# Editing a two-helix minibinder against a bacterial antibiotic biosynthesis monooxygenase

A lone tryptophan sits among the histidines, aliphatic side chains and charged residues of a mostly helical site on the target, a bacterial antibiotic biosynthesis monooxygenase. Every structure and change in binding described here was computed, not measured.

Target sequence: MFVVIFRAKVRSVDSEYSKVAARLRELAMGQFGCVDFQAITEGNNEIALSYWPNEASILEWKSHSEHVLAQQLGRERWYESYSVQVAEIIHEYHVAC

The 63-residue starting binder: SNNPLTKKELIAILTSTLEMIISLLAKVAAKGGEMTERERQSLEILLEMAREYAEEIEEKIKQ

Backbone model:
């Protein structure tokens, strides 16, 4: 299991950003094999986590999503900066409290 | 934002959207043509995106 860790300092968020982001999340989960997604925003900081069964699925998703996001990012300048990390999950457990 | 996409930008995004549609349909055809509910929902999103971008391109051509 792999996790993609997206961290961004957000310059501005509008309704178009939210629409594009929601559509891309649904496509990642519905077409490209993303198995889970969670995001939080606090002030100008966003953290998004997506979970993937293998690296090949991440690369296929990235190749398509970059075309859409690159044009929108260039026009709207939604992010001041962002970083992406890809990590393999070595151990996992769940606690229901 | 009030910054509409240019014709060049719309063509690039529509092309990427159509590539995703083709990829989805090729996977469905390879497994015998039946769509899962998630595949159907993804296709619906992609078709709506493609229609929206195509309408914006048509609008710019009408100038």
């Amino acid at each position: 299991m792999f996790v993609v860790i997206f961290r961004a300092k957000v310059r501005s968020v509008d309704s178009e950003y939210s629409k594009v982001a929601a559509r891309l999340r649904e496509l990642a989960m519905g077409q490209f094999g993303c198995v889970d997604f969670q995001a939080i925003t606090e002030g100008n900081n966003e953290i998004a986590l997506s979970y993937w069964p293998n690296e090949a699925s991440i690369l296929e998703w990235k190749s398509h999503s970059e075309h859409v996001l690159a044009q929108q990012l260039g026009r709207e300048r939604w992010y001041e900066s962002y970083s992406v990390q890809v990590a393999e999950i070595i151990h996992e457990y769940h606690v229901a409290c | 934002s009030n910054n509409p996409l240019t014709k060049k930008e719309l063509i690039a995004i529509l092309t990427s959207t159509l590539e995703m549609i083709i990829s989805l349909l090729a996977k469905v055809a390879a497994k015998g043509g039946e769509m899962t509910e998630r595949e159907r929902q993804s296709l619906e999103i992609l078709l709506e995106m493609a229609r929206e971008y195509a309408e914006e391109i048509e609008e710019k051509i009408k100038q």

Each candidate was made from the parent sequence, meaning the best design up to that point, and compared with it. All edits were in the binder.

## Candidate 1: E56->R

After E56->R, the binder was predicted to hold the target more tightly than the parent sequence did. The glutamate, on helix 2, had no steady partner, whereas arginine formed a salt bridge with target E16. That pairing probably outweighed the cost of bringing a positive charge near target K19. Binder L5 also gained packing against target R77, and the edit was kept.

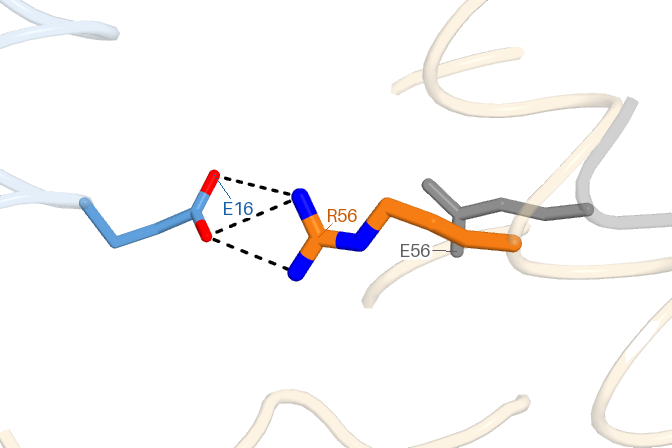
E56->R beside target E16, with the old side chain gray, the new one orange and the target's residues blue. Dashes in these pictures mark polar contacts in a single prediction; the discussion ignores those that don't recur across predictions.

## Candidate 2: N3->E, S16->A, E19->D

Together, N3->E, S16->A and E19->D helped predicted binding. Loop position 3 kept its backbone hydrogen bond to target R77. On helix 1, alanine gave up serine's hydrogen bond to the backbone of target H64, but the new aspartate made its own hydrogen bond to H64, which the longer glutamate had only grazed. Binder A12 also settled against target Q72. The shorter acid may have suited the histidine better, though no edit was isolated. All three were carried forward.

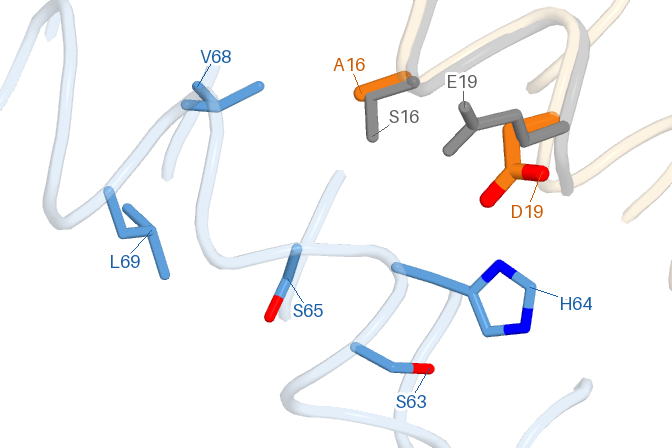
S16->A and E19->D with target S63, H64, S65, V68 and L69.

## Candidate 3: D19->K, L24->I, L46->M

With D19->K, L24->I and L46->M, predicted binding was greatly diminished. Lysine lost the hydrogen bond to target H64, isoleucine lost helix 1 packing against target Q31, and methionine on helix 2 no longer rested on target L27. Both leucine replacements were still hydrophobic, so shape may have mattered, but the charge reversal could also have been responsible. The parent sequence stayed.

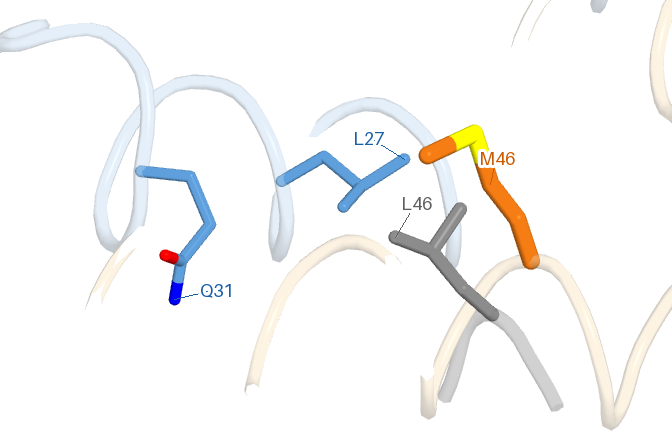
L46->M with target L27 and Q31.

## Candidate 4: P4->S, M20->L, S42->T

After P4->S, M20->L and S42->T, the binder was expected to hold on far more loosely, and the edits were dropped. It could not be placed reliably, leaving only the old contacts as clues. Binder M20 had nestled against target F32, W61, H64 and S65, where a shorter, branched leucine might fit poorly. Binder P4 had made a backbone hydrogen bond to target R77, perhaps aided by proline's rigidity, while binder S42 had made little contact.

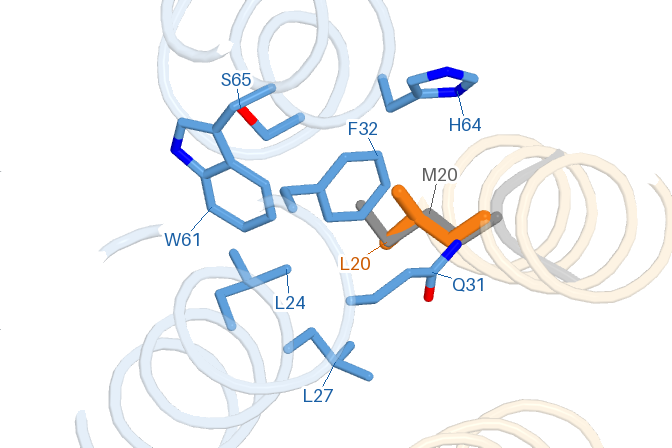
M20->L laid onto the parent sequence's pose, with target residues including F32, W61, H64 and S65.

## Candidate 5: S23->T, L46->M, R56->E

The combination of S23->T, L46->M and R56->E badly hurt predicted binding. No dependable pose emerged. In the parent sequence, binder S23 had skimmed the target, L46 had leaned on target L27, and R56 had paired with target E16. Losing that pair probably cost something, but the starting binder had docked with glutamate there, so the other edits may have contributed. None was kept.

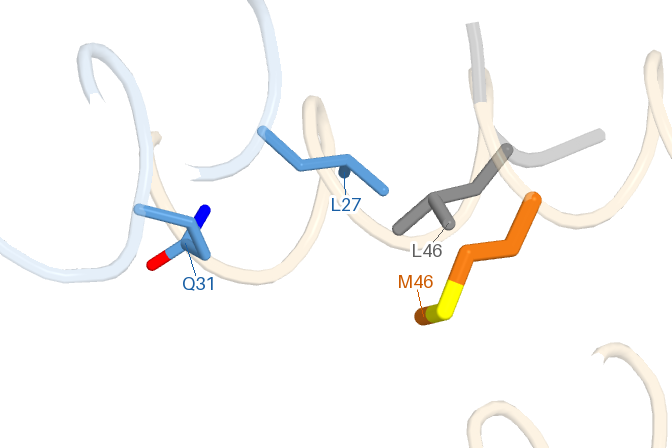
L46->M beside target L27 and Q31.

## Candidate 6: A54->S

With A54->S alone, computed binding fell sharply. Neither side chain at this helix 2 position had a steady target contact. Elsewhere, binder S1 and P4 lost backbone hydrogen bonds to target S12 and R77, and binder E9 came away from target L73. Local contacts did not explain the result, and the parent sequence stood.

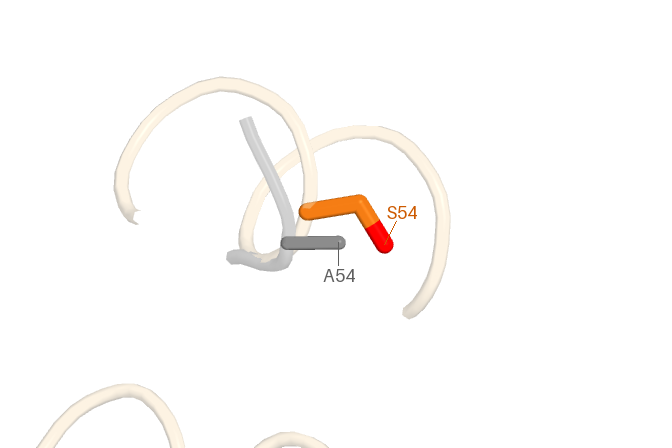
A54->S, with no target residue near enough to draw.

## Candidate 7: T17->A, Q41->R, A54->S

After T17->A, Q41->R and A54->S, the modelled binder gripped the target more tightly than the parent sequence did. On helix 2, arginine formed a salt bridge with target E26, where glutamine had lacked a partner. Binder Y53 also gained packing against target E16, while binder positions 17 and 54 still had no steady contact.

The new charge pair was the most visible explanation, but it was not tested alone. A54->S had been costly by itself, so its effect apparently depended on the accompanying edits. All three entered the parent sequence.

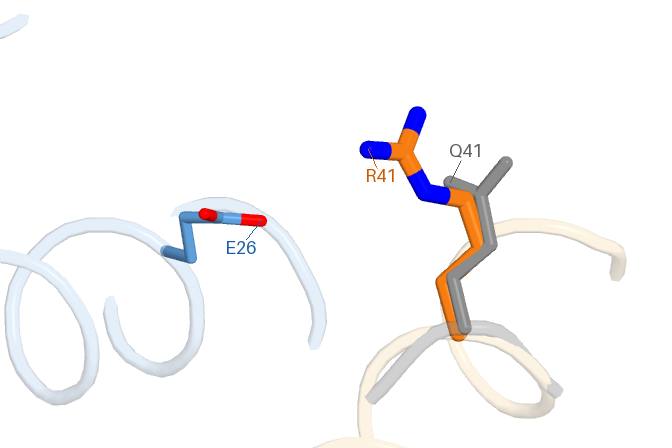
Q41->R with target E26.

## Candidate 8: M20->L, E39->I, E48->Y

Making M20->L, E39->I and E48->Y hurt predicted binding severely, and the candidate was set aside without a trustworthy pose. The two helix 2 glutamates had only brushed target G30 and R23, whereas the methionine had lain against the aromatic patch around target W61. This second loss involving M20->L suggested that methionine's flexible reach mattered, although other edits came along both times.

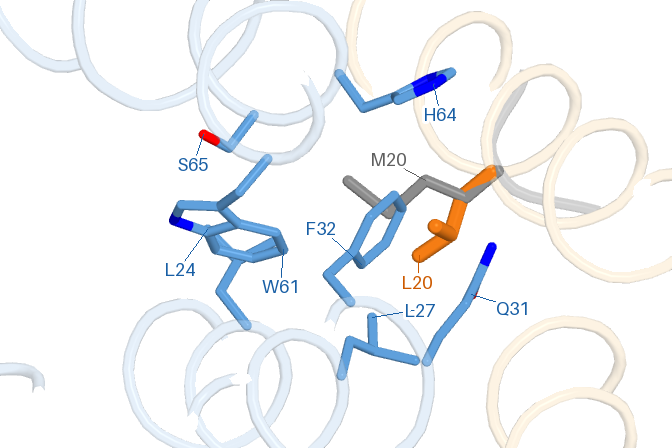
M20->L overlaid on the parent sequence's pose, near target L27, Q31, F32, W61 and H64.

## Candidate 9: A16->D, E48->D, E52->R

In the candidate carrying A16->D, E48->D and E52->R, expected binding was much weaker. Its placement was uncertain. Binder E52, on helix 2, had bridged target K19 and R23, so arginine there would plausibly turn attraction into repulsion. Aspartate at binder position 16 would also put a charge near hydrophobic target V68, while binder E48 had little contact to lose. The edits were discarded.

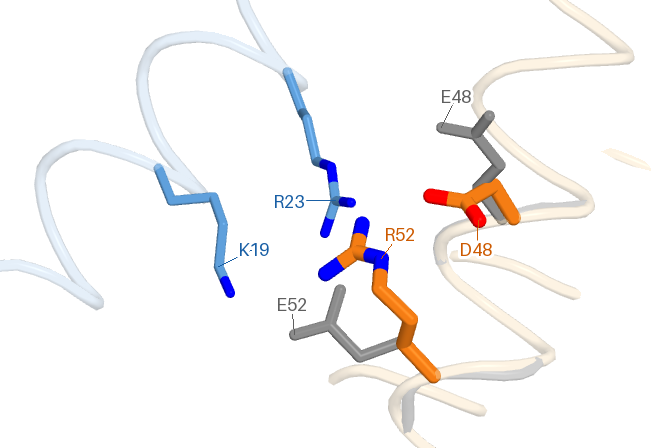
E52->R and E48->D laid onto the parent sequence's pose, with target K19 and R23.

## Candidate 10: S23->T, E39->Q, I45->Y

After S23->T, E39->Q and I45->Y, the predicted hold was far looser than that of the parent sequence. The first two positions had been marginal contacts, but binder I45, on helix 2, had packed against target R23, E26 and L27. Tyrosine kept the latter two and lost R23, and the salt bridge from binder R41 to target E26 disappeared. The bulky ring may have disturbed its neighbours. Nothing was carried forward.

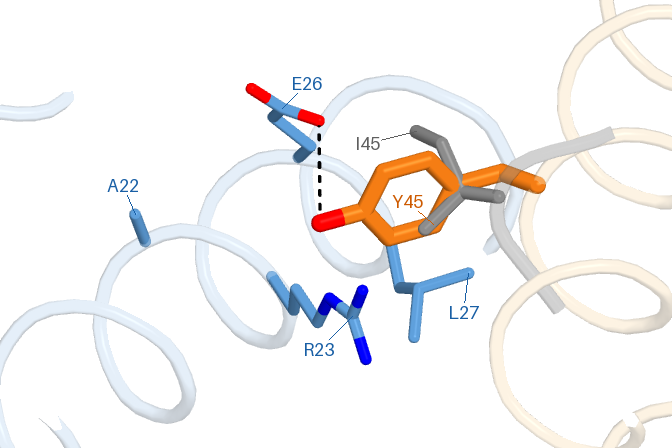
I45->Y with target A22, R23, E26 and L27.

## Candidate 11: E9->L, A12->D, L24->E

The helix 1 edits E9->L, A12->D and L24->E did heavy damage to computed binding. No reliable complex was obtained. Leucine could not replace binder E9's salt bridge to target R77, and the other edits put acids where nonpolar side chains had rested against target Q72 and Q31. Stripping water from those new charges may have added a penalty. The parent sequence was retained.

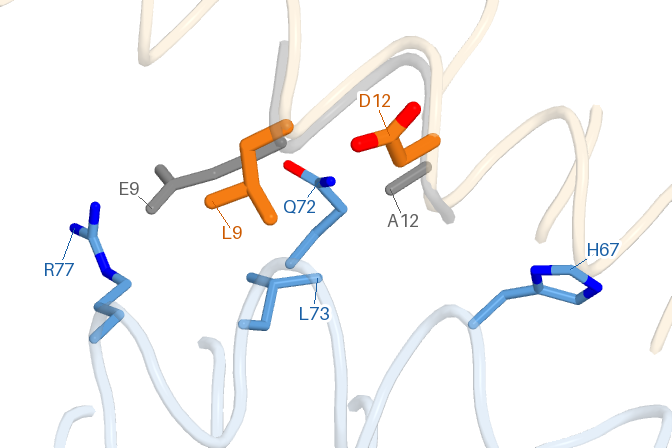
E9->L and A12->D placed on the parent sequence's pose, with target H67, Q72, L73 and R77.

## Candidate 12: D19->E, R41->Q, S54->A

With D19->E, R41->Q and S54->A, predicted binding was diminished. Each edit restored a starting residue. Glutamate merely grazed target H64 where aspartate had hydrogen bonded, glutamine lost the salt bridge to target E26, and binder position 54 still lacked a partner. The result was consistent with those two polar contacts being useful, without separating them. The reversions were not kept.

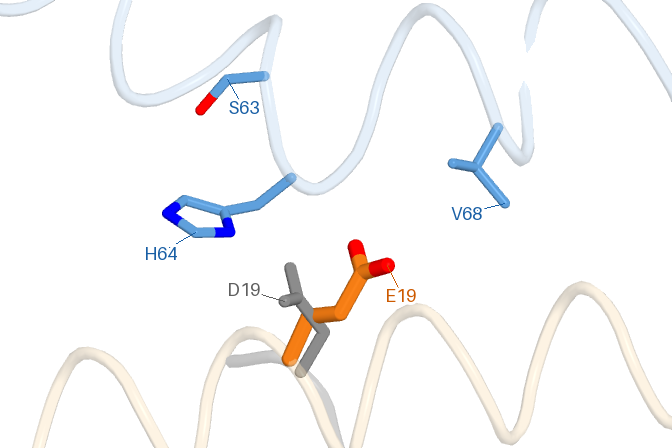
D19->E with target S63, H64 and V68.

## Candidate 13: M20->R, R41->K, R56->H

After M20->R, R41->K and R56->H, the binder was modelled as holding on much more loosely. It also adopted a different pose. The new arginine lay against target L59 and S63 and paired with target E66, away from methionine's aromatic patch, which may have been inhospitable to a charge. Lysine and histidine did not preserve the salt bridges to target E26 and E16. The parent sequence stayed.

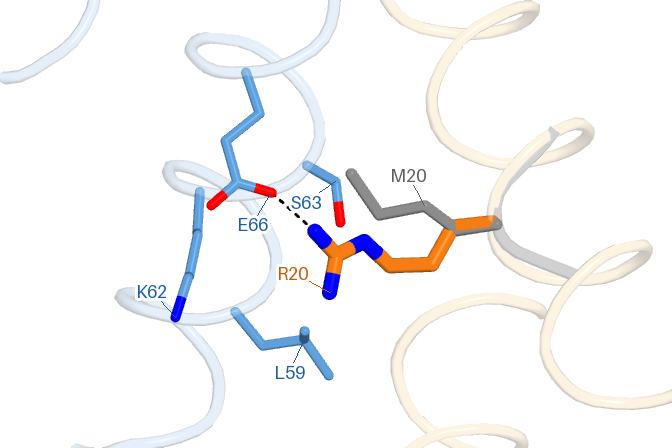
M20->R with the old binder laid onto the new pose, showing target L59, K62, S63 and E66.

## Candidate 14: I45->N

The I45->N edit strongly hurt predicted binding. Asparagine made a hydrogen bond to target E26 but gave up isoleucine's packing against target R23, E26 and L27, and binder R41 lost its salt bridge. Because this edit stood alone, it was good evidence that the position preferred a hydrophobic side chain, probably to cover the target's leucine and the carbon stems of its charged neighbours. Isoleucine was retained.

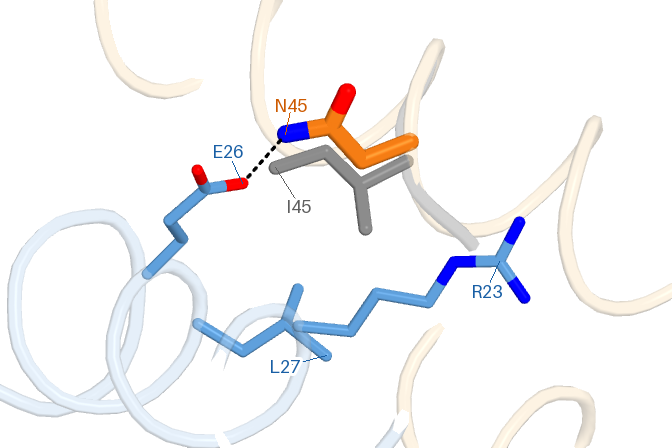
I45->N with target R23, E26 and L27.

## Candidate 15: S42->N

With S42->N, computed binding dropped steeply. Serine, on helix 2, had sat lightly against target L27, G30 and Q31. Asparagine packed against the latter two and hydrogen bonded to the G30 backbone, while binder L24 lost its contact with target Q31. The larger side chain may have wedged into a tight spot and pushed helix 1 away, a reminder that an added hydrogen bond need not be a net gain. The edit was dropped.

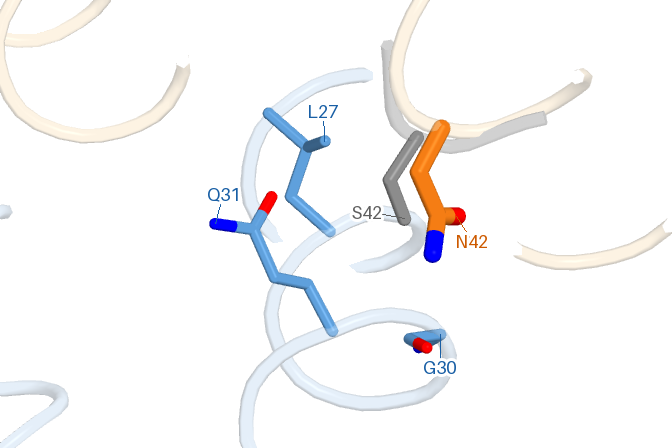
S42->N with target L27, G30 and Q31.

## Candidate 16: L24->F, K27->R, L46->M

After L24->F, K27->R and L46->M, the expected grip was far weaker than that of the parent sequence. Yet phenylalanine still touched target Q31, arginine still paired with target E60, and methionine reached target L27 and Q31. Binder A12 and M20 lost packing against target Q72 and S65, respectively, so extra bulk may have shifted the fit, but the contacts did not explain so large a loss. These edits were not adopted.

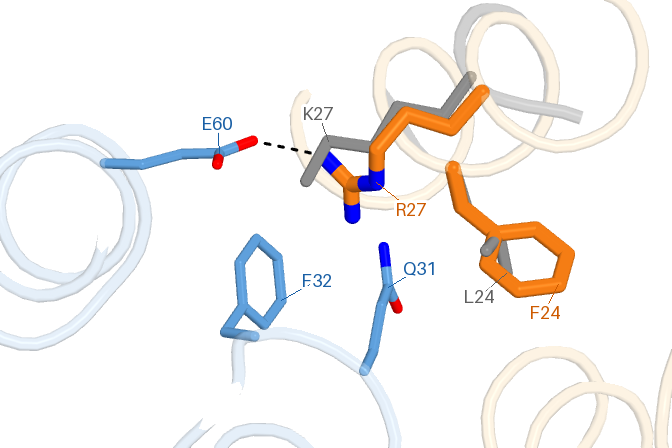
K27->R and L24->F with target Q31, F32 and E60.

## The final design and what the target wants

Candidate 7 was the best overall, with far better predicted binding than the start and a confidently modelled interface. It carried N3->E, S16->A, T17->A, E19->D, Q41->R, A54->S and E56->R.

Final sequence: SNEPLTKKELIAILTAALDMIISLLAKVAAKGGEMTERERRSLEILLEMAREYSERIEEKIKQ

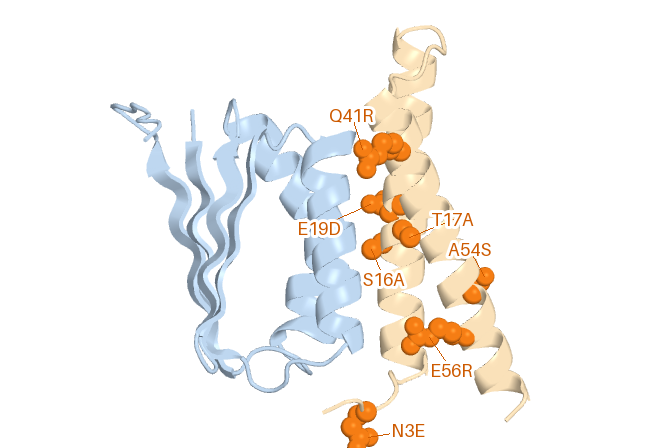
The whole final complex, with the target pale blue, the binder pale orange and side chains that differ from the start as orange spheres.

The predictions favored a closely fitted hydrophobic centre: binder M20 against target F32, W61 and H64, binder I45 and L46 over target L27, and binder L24 against target Q31. Of these, only I45 was tested by a single edit.

Around that centre they favored complementary charges, with binder R41 facing target E26, R56 facing target E16, E52 facing target K19 and R23, K27 facing target E60, and E9 facing target R77. A short acid at binder position 19 appeared to suit target H64, and a small side chain suited binder position 42.

The clearest edits to avoid were asparagine at binder positions 42 and 45. More tentatively, the grouped edits argued against replacing binder M20, reversing the paired charges, adding acids at nonpolar contacts, or reshaping the central aliphatic side chains, even with seemingly conservative substitutes.